The starting design is an antibody Fv modelled against a phage head-tail adapter protein from Leptospira.

Target: MSLTGVADSLKPFIRPVVYYKKLPKTKNLKGETVTTYADGITLDLPVTTVSTRQLIAMTEGMYTSEDRNFYQLGNALPIDYEDKFEFNGVKYIVSMIKDMTFEAGFIRYVCKKEIRKI

Starting design: VH: QVQLVQSGAEVKKPGASVKVSCKASGYTITRYSLSWVRQAPGQGLEWMGVILYDDYTKYAQKLQGRVTMTTDTSTSTAYMELRSLRSDDTAVYYCARTFPGLMDVWGQGTTVTVSS VL: DIQMTQSPSSLSASVGDRVTITCRASEDIYTSLSWYQQKPGKAPKLLIYAASNLQTGVPSRFSGSGSGTDFTLTISSLQPEDFATYYCQQYYGPYTFGQGTKLEIK

Backbone model:
């Protein structure tokens, strides 16, 4: 069995997403600290809903059914806290990282739906 | 600003144990993993193992059974203990913050000398 | 374990030269490969991750390429501070380093 045997069960959930790397904080002309993001790149990676079982196991009130799991099959990219994914026009912020590389050949990112005015 | 500071040099006899500390500052220690890497004199880098934020450990197969890696989150300090020391364990020992799959910040190194 | 073989083991070059160092994995690691620079008496420094991505603060004369089993590190125009030992490291499985390539002044 390959290192990615469990990861194979995620393949049906692969979707195109846009990934945004958080850049080091800078200051604007007023001296205010601002956060910026690199230009998005398209990735193909699994996306699943946050299940009721996940919600029960997590810190109460921190996550909802609108939040999403994003997965990296393998581990090539150093996706980090506060990076973003965009899926179906909705942005999600990386808030929990579960590194399963040695057990299952993937990394799971629990990402909170970004609340924005449109 | 992210920094890893290791304990000082050690001299040991064969059969003893050594415990090296690595104090982290400037980042949230529970968000990242920590690897230990050693380098014998004139030799290349050898990964020893990693401890994840949830205390899961993965050790290099060669060292399985002789090494223990732990963290103390209250002091932001990681420890690597190597037991049953042999002369070929003489090396510089590094801790490195492991950002999933790669080591982006390194400690200054701790020289451990094992001599009979 | 996944074995990493670097070539050459050592290399002499002059300032201004273009240098390539290769690294071969014993099995497919996709792009889960990093490159490190180490100077005598110092800890290693991350240069390249994901085979081709430049770490913040690393000069643009460094570049990486490859996927699968064959990877290269290129320094387009050597500077005096580039004389060091270079290591590849795979992180697809339990981590392993190449044996290193020592880059010396000619």

Numbering is sequential along each chain; residues marked VH or VL are the antibody's, and all others are the target's. VL lies against Asn75, Ala76 and Pro78, while VH reaches from Pro78, Asp80 and Tyr81 across to Phe102 and Glu103. All structures and effects here are model predictions, untested by experiment. Each variant is compared with the template, the best design so far.

## VH position 56

Q: VH Tyr56 rests against Phe102 and Glu103. What does Y56D do?

A: It is expected to reduce affinity. Although VH Trp47 now reaches Phe102, the aspartate sits near Glu103, probably trading useful packing for charge repulsion.

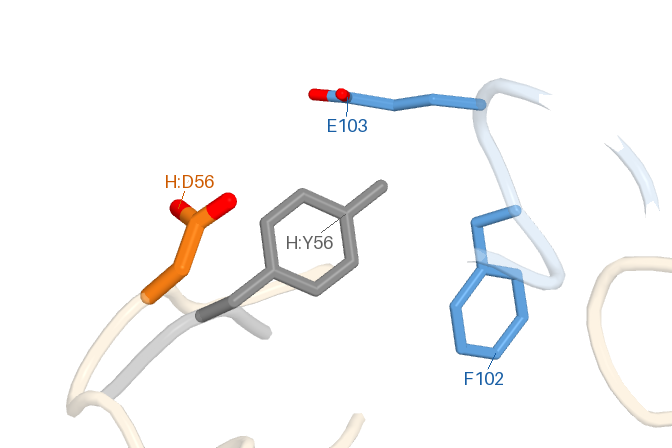
VH Y56D beside Phe102 and Glu103, with the old side chain gray, the new one orange and target residues blue. Here and below, any dashes link polar atoms that lie close in one sampled model; some don't hold up in repeat predictions, and the text doesn't count them.

## VH position 50

Q: VH Val50 touches Phe102. How does the larger ring of V50Y fare?

A: A large drop in affinity is expected. The variant cannot be placed reliably on the target, perhaps because tyrosine crowds the space Phe102 needs.

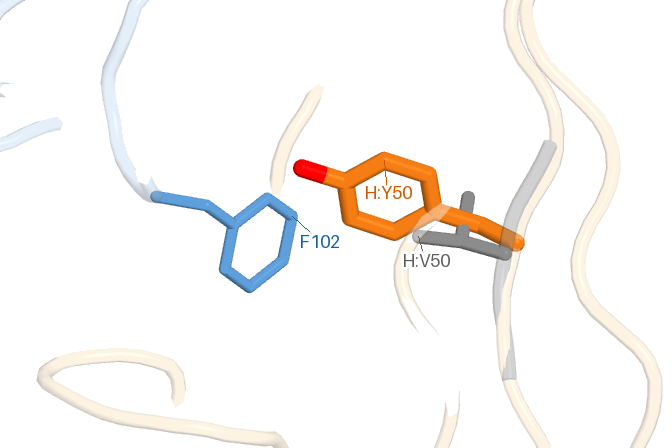
VH V50Y near Phe102, overlaid on the template's pose.

## VH position 99

Q: VH Phe99 lies against Pro78 and Asp80. What follows from F99G?

A: This is expected to reduce affinity sharply. No dependable binding arrangement emerges; glycine likely leaves a cavity and loosens the loop.

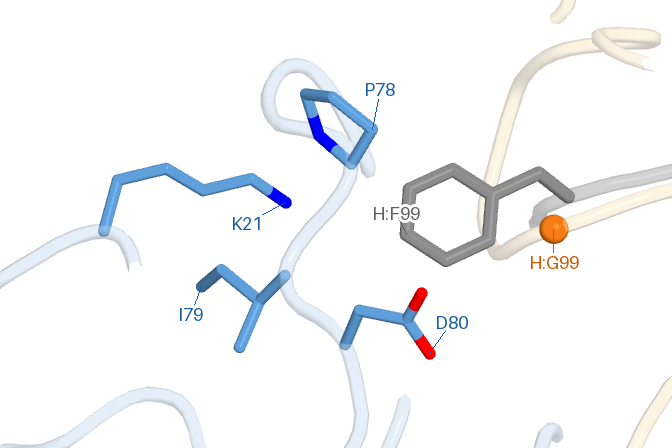
VH F99G with Lys21, Pro78, Ile79 and Asp80.

## VH 32 and 58, VL 31

Q: VH Tyr32 touches and hydrogen-bonds to Asp80, VH Lys58 meets Phe102, and VL Thr31 grazes Ala76. What about VH Y32R, VH K58W and VL T31F together?

A: The combination is expected to reduce affinity. The arginine forms a salt bridge with Asp80, the tryptophan contacts Phe102, and the phenylalanine only brushes Ala76. Contacts appear elsewhere, but VH Tyr56 loses Phe102. No single mutation can be blamed.

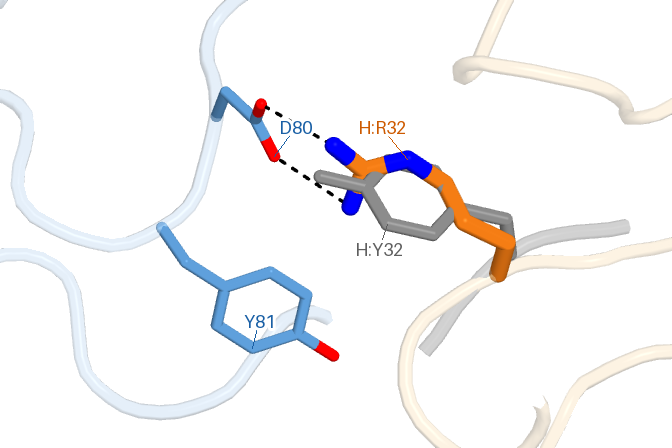
VH Y32R with Asp80 and Tyr81.

## VL position 53

Q: VL Asn53 has no lasting target contact. What does N53Y change?

A: It is expected to enhance affinity and becomes the template. The ring reaches Leu77, plausibly burying hydrophobic surface that the short, polar asparagine misses.

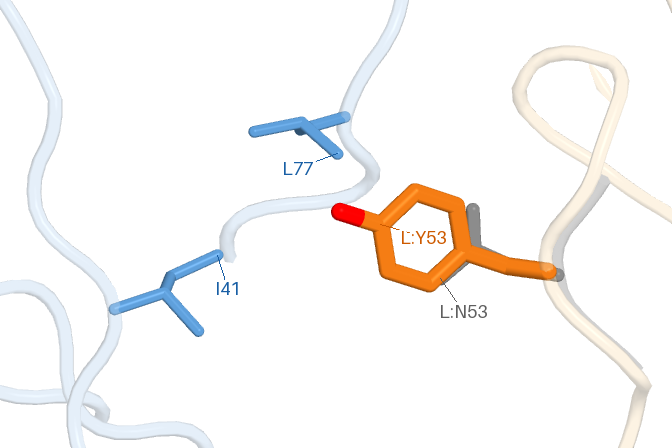
VL N53Y with Ile41 and Leu77.

## VH 100, VL 53 and 94

Q: VH Pro100 contacts Pro78 and Ile107, VL Tyr53 contacts Leu77, and VL Pro94 contacts Phe102. How do VH P100T, VL Y53L and VL P94E fare together?

A: Expected affinity falls steeply. The threonine keeps only Ile107, the leucine hardly reaches Leu77, and the glutamate finds no stable partner. VH Tyr32 also loses Asp80. These losses may add up, but their shares are unknown.

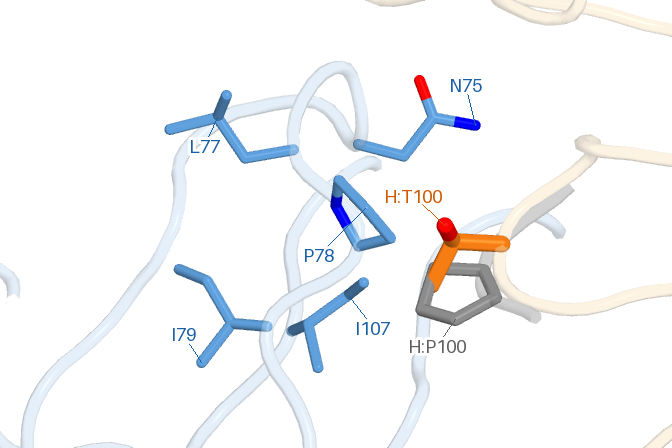
VH P100T among Asn75, Leu77, Pro78, Ile79 and Ile107.

## Leucine at VH 99

Q: In this template, VH Phe99 touches Pro78, Ile79 and Asp80. What does F99L do?

A: Affinity is expected to stay about level, so the template stands. Leucine keeps Pro78 and Asp80, suggesting that hydrophobic bulk matters more than aromaticity.

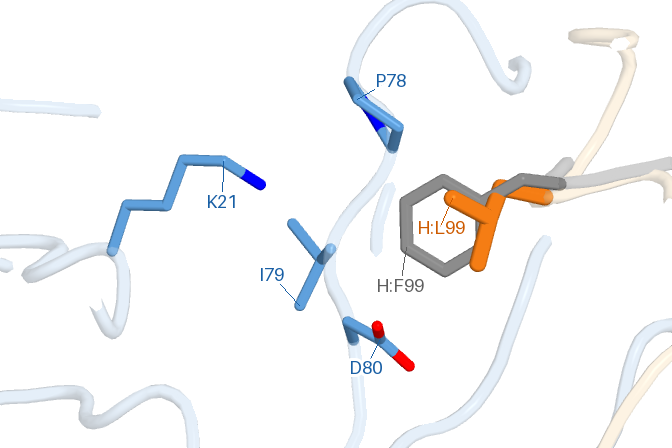
VH F99L with Lys21, Pro78, Ile79 and Asp80.

## VL position 32

Q: VL Ser32 hydrogen-bonds to Asn75. What is the effect of S32G?

A: It is expected to reduce affinity greatly. Glycine merely grazes Gly74, and the backbone hydrogen bond from VL Tyr91 to Asn75 also disappears. The serine hydroxyl probably helps position this target loop.

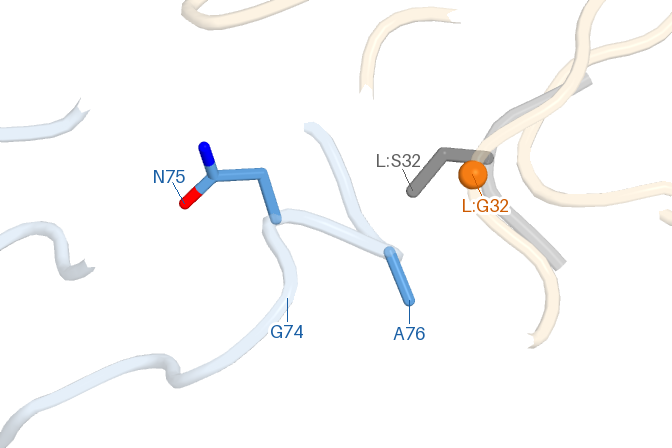
VL S32G with Gly74, Asn75 and Ala76.

## VH position 58

Q: VH Lys58 lies against Phe102. How does the hydrophobic K58I compare?

A: Weaker binding is expected. Isoleucine still touches Phe102, and contacts with Tyr81 grow, but VH Val50 and VH Tyr56 lose Phe102. Lysine's flexible chain may accommodate these neighbours better.

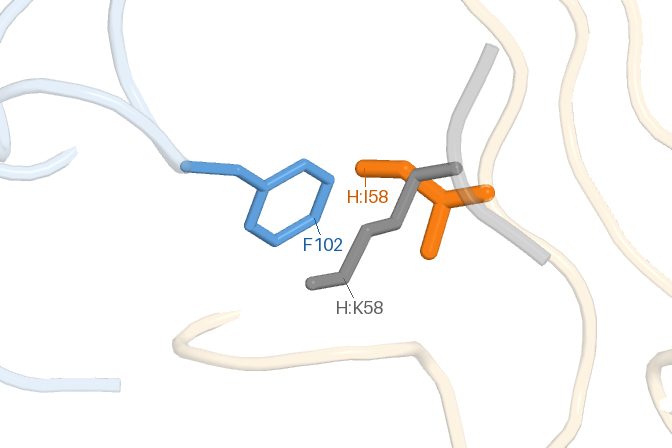
VH K58I beside Phe102.

## VH position 102

Q: VH Leu102 sits against Pro78. What happens with L102G?

A: The mutation is expected to reduce affinity severely. The complex has no trustworthy arrangement, likely because Pro78 loses hydrophobic cover and the antibody loop gains flexibility.

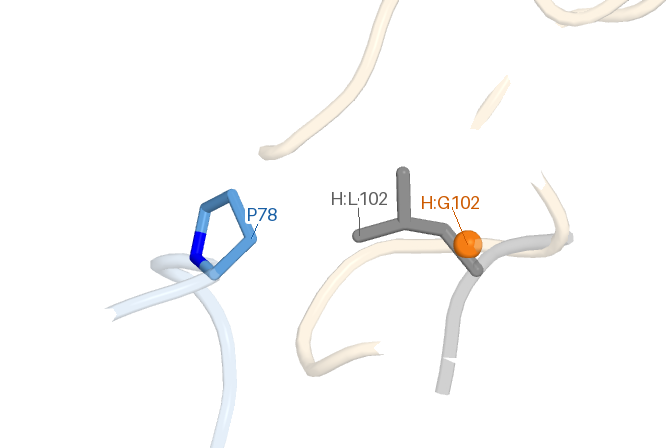
VH L102G near Pro78, overlaid on the template's pose.

## Arginine at VL 53

Q: VL Tyr53 covers Leu77. What does Y53R bring?

A: A large loss of affinity is expected. Arginine makes no persistent contact, the antibody shifts, and VH Tyr32 no longer lies against Asp80. A charged group seems poorly suited to this hydrophobic spot.

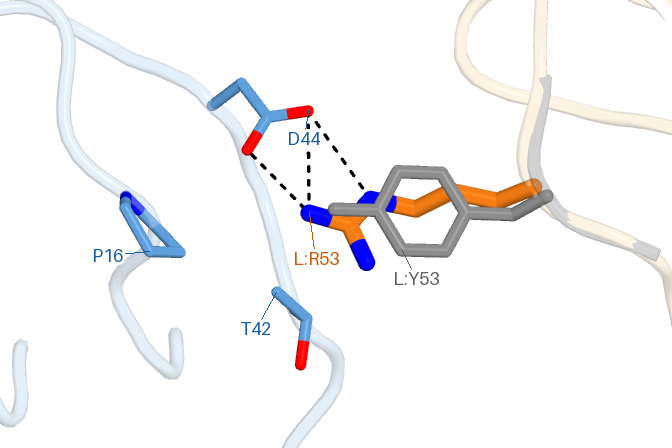
VL Y53R with Pro16, Thr42 and Asp44, the template overlaid on the variant's pose.

## Glycine at VH 99

Q: VH Phe99 contacts Pro78, Ile79 and Asp80. How does F99G fare now that VL Tyr53 is present?

A: It is again expected to reduce affinity sharply, with no reliable placement. The added VL contact apparently cannot offset the missing side chain.

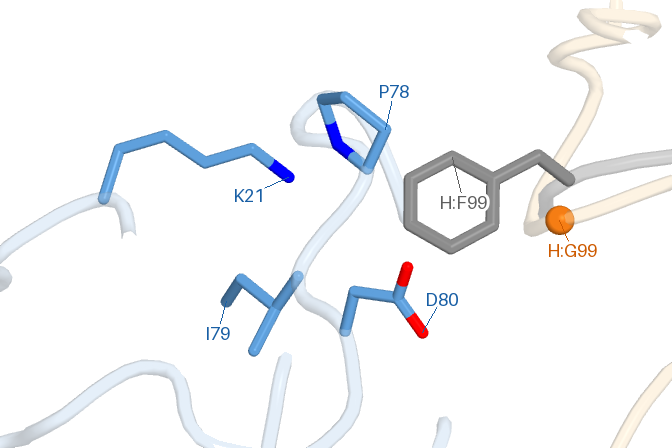
VH F99G with Lys21, Pro78, Ile79 and Asp80.

## VH 56 and 100, VL 32

Q: VH Tyr56 touches Phe102 and Glu103, VH Pro100 touches Pro78 and Ile107, and VL Ser32 bonds to Asn75. What do VH Y56K, VH P100N and VL S32T do together?

A: Expected affinity drops greatly. Lysine might complement Glu103 in principle, but the modelled complex is too uncertain to read contacts from or single out a cause.

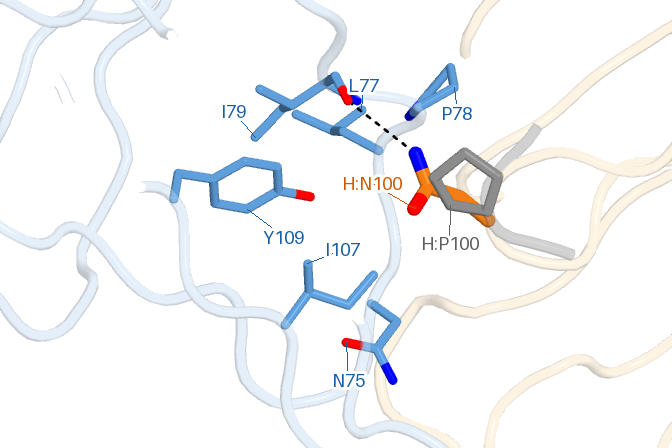
VH P100N among Asn75, Leu77, Pro78, Ile79, Ile107 and Tyr109.

## VH position 31

Q: VH Arg31 rests on Tyr81. What comes of R31F?

A: It is expected to reduce affinity greatly. Phenylalanine keeps the contact and adds a backbone hydrogen bond to Tyr81. However, VL Ser32 and VL Tyr91 lose their hydrogen bonds to Asn75, and VH Asp54 approaches the like-charged Glu103. These distant changes may outweigh the local gain.

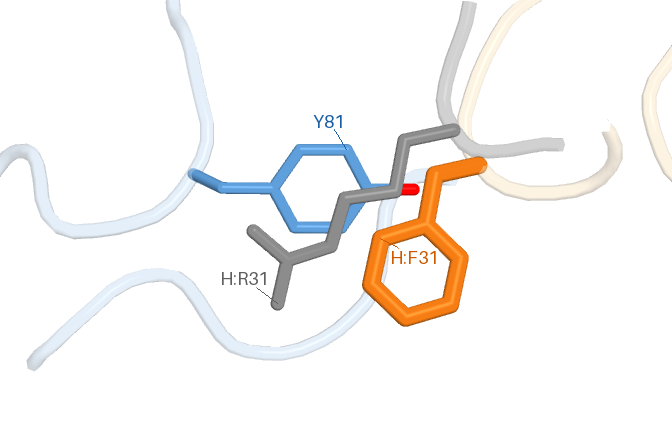
VH R31F beside Tyr81.

## VH position 33

Q: VH Ser33 makes no consistent target contact. What does S33N do?

A: This variant is expected to enhance affinity and becomes the template. The longer amide hydrogen-bonds to Asp99, which probably settles the neighbouring loops: VH Leu52 gains Phe102, VH Tyr53 gains Asp99, and VH Phe99 gains Ile97.

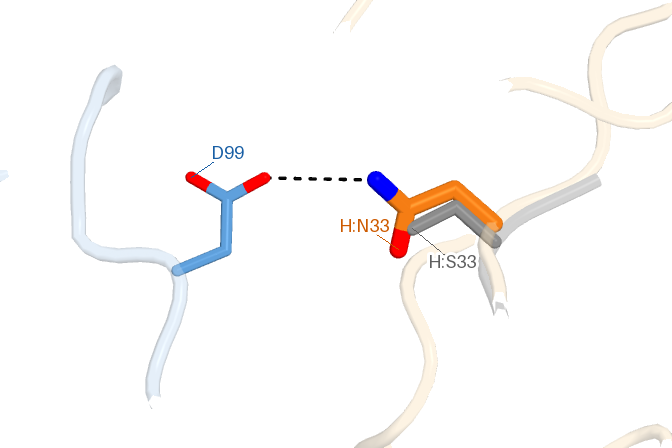
VH S33N beside Asp99.

## VH 99, 100 and 102

Q: VH Phe99 touches Pro78, Ile79, Asp80 and Ile97; VH Pro100 touches Asn75, Pro78 and Ile107; VH Leu102 touches Pro78. What follows from F99L, P100A and L102I together?

A: The set is expected to enhance affinity, and all three mutations enter the template. Leucine keeps Pro78 and Asp80, isoleucine keeps Pro78, and alanine only skims the surface. VL Tyr53 gains Ile41, while VL Ser32 switches to the backbone of Asn75. Hydrogen bonds from VL Tyr91 to Asn75 and VH Tyr53 to Asp99 are lost. The contacts do not clearly explain the gain, and no mutation alone can claim it.

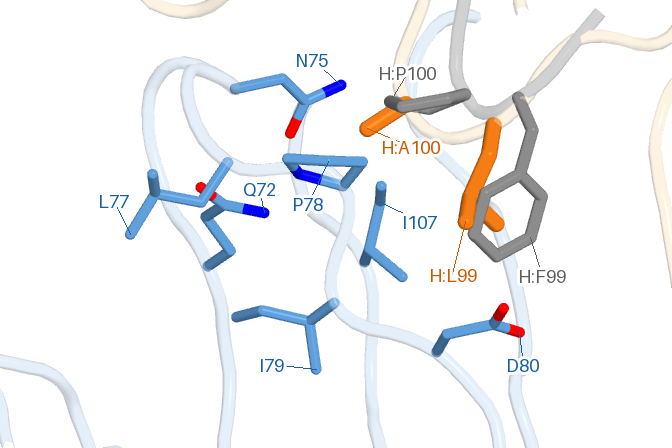
VH P100A and F99L among Gln72, Asn75, Leu77, Pro78, Ile79, Asp80 and Ile107.

## Tyrosine at VH 99

Q: VH Leu99 contacts Pro78 and Asp80. How does L99Y fare?

A: It is expected to reduce affinity sharply. Tyrosine keeps both contacts, but VL Ser32 loses its bond to Asn75 and VL Ala50 loses Ala76. Since phenylalanine fits earlier templates, the added hydroxyl or the altered loop may be responsible.

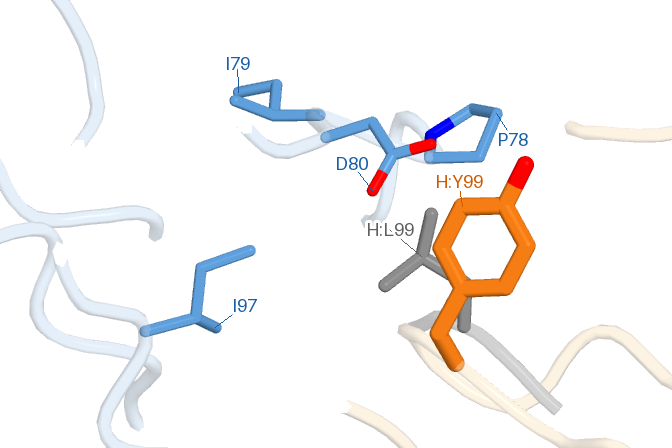
VH L99Y with Pro78, Ile79, Asp80 and Ile97.

## What the target favors

The best design carries VL N53Y and VH S33N, F99L, P100A and L102I. Its predicted affinity is far above the starting design's, and its interface is modelled with confidence.

Final design: VH: QVQLVQSGAEVKKPGASVKVSCKASGYTITRYNLSWVRQAPGQGLEWMGVILYDDYTKYAQKLQGRVTMTTDTSTSTAYMELRSLRSDDTAVYYCARTLAGIMDVWGQGTTVTVSS VL: DIQMTQSPSSLSASVGDRVTITCRASEDIYTSLSWYQQKPGKAPKLLIYAASYLQTGVPSRFSGSGSGTDFTLTISSLQPEDFATYYCQQYYGPYTFGQGTKLEIK

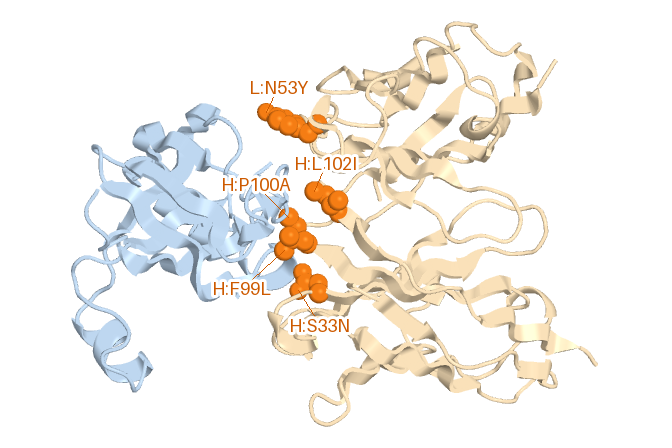
The final complex, with the target pale blue, the antibody pale orange and side chains changed from the start as orange spheres.

The predictions favor hydrophobic cover for Pro78: leucine or phenylalanine at VH 99, and leucine or isoleucine at VH 102. They favor tyrosine at VL 53 over Leu77 and Ile41. Around Phe102, they prefer to keep VH Val50, VH Tyr56 and VH Lys58.

The favored polar contacts come from neutral side chains: VH Asn33 to Asp99, VL Ser32 to Asn75, and VH Tyr32 to Asp80.

The predictions disfavor glycine at VH 99, VH 102 or VL 32, tyrosine at VH 50 or VH 99, aspartate at VH 56, and arginine at VL 53. They also disfavor phenylalanine at VH 31, where a new local bond comes with lost hydrogen bonds across the interface.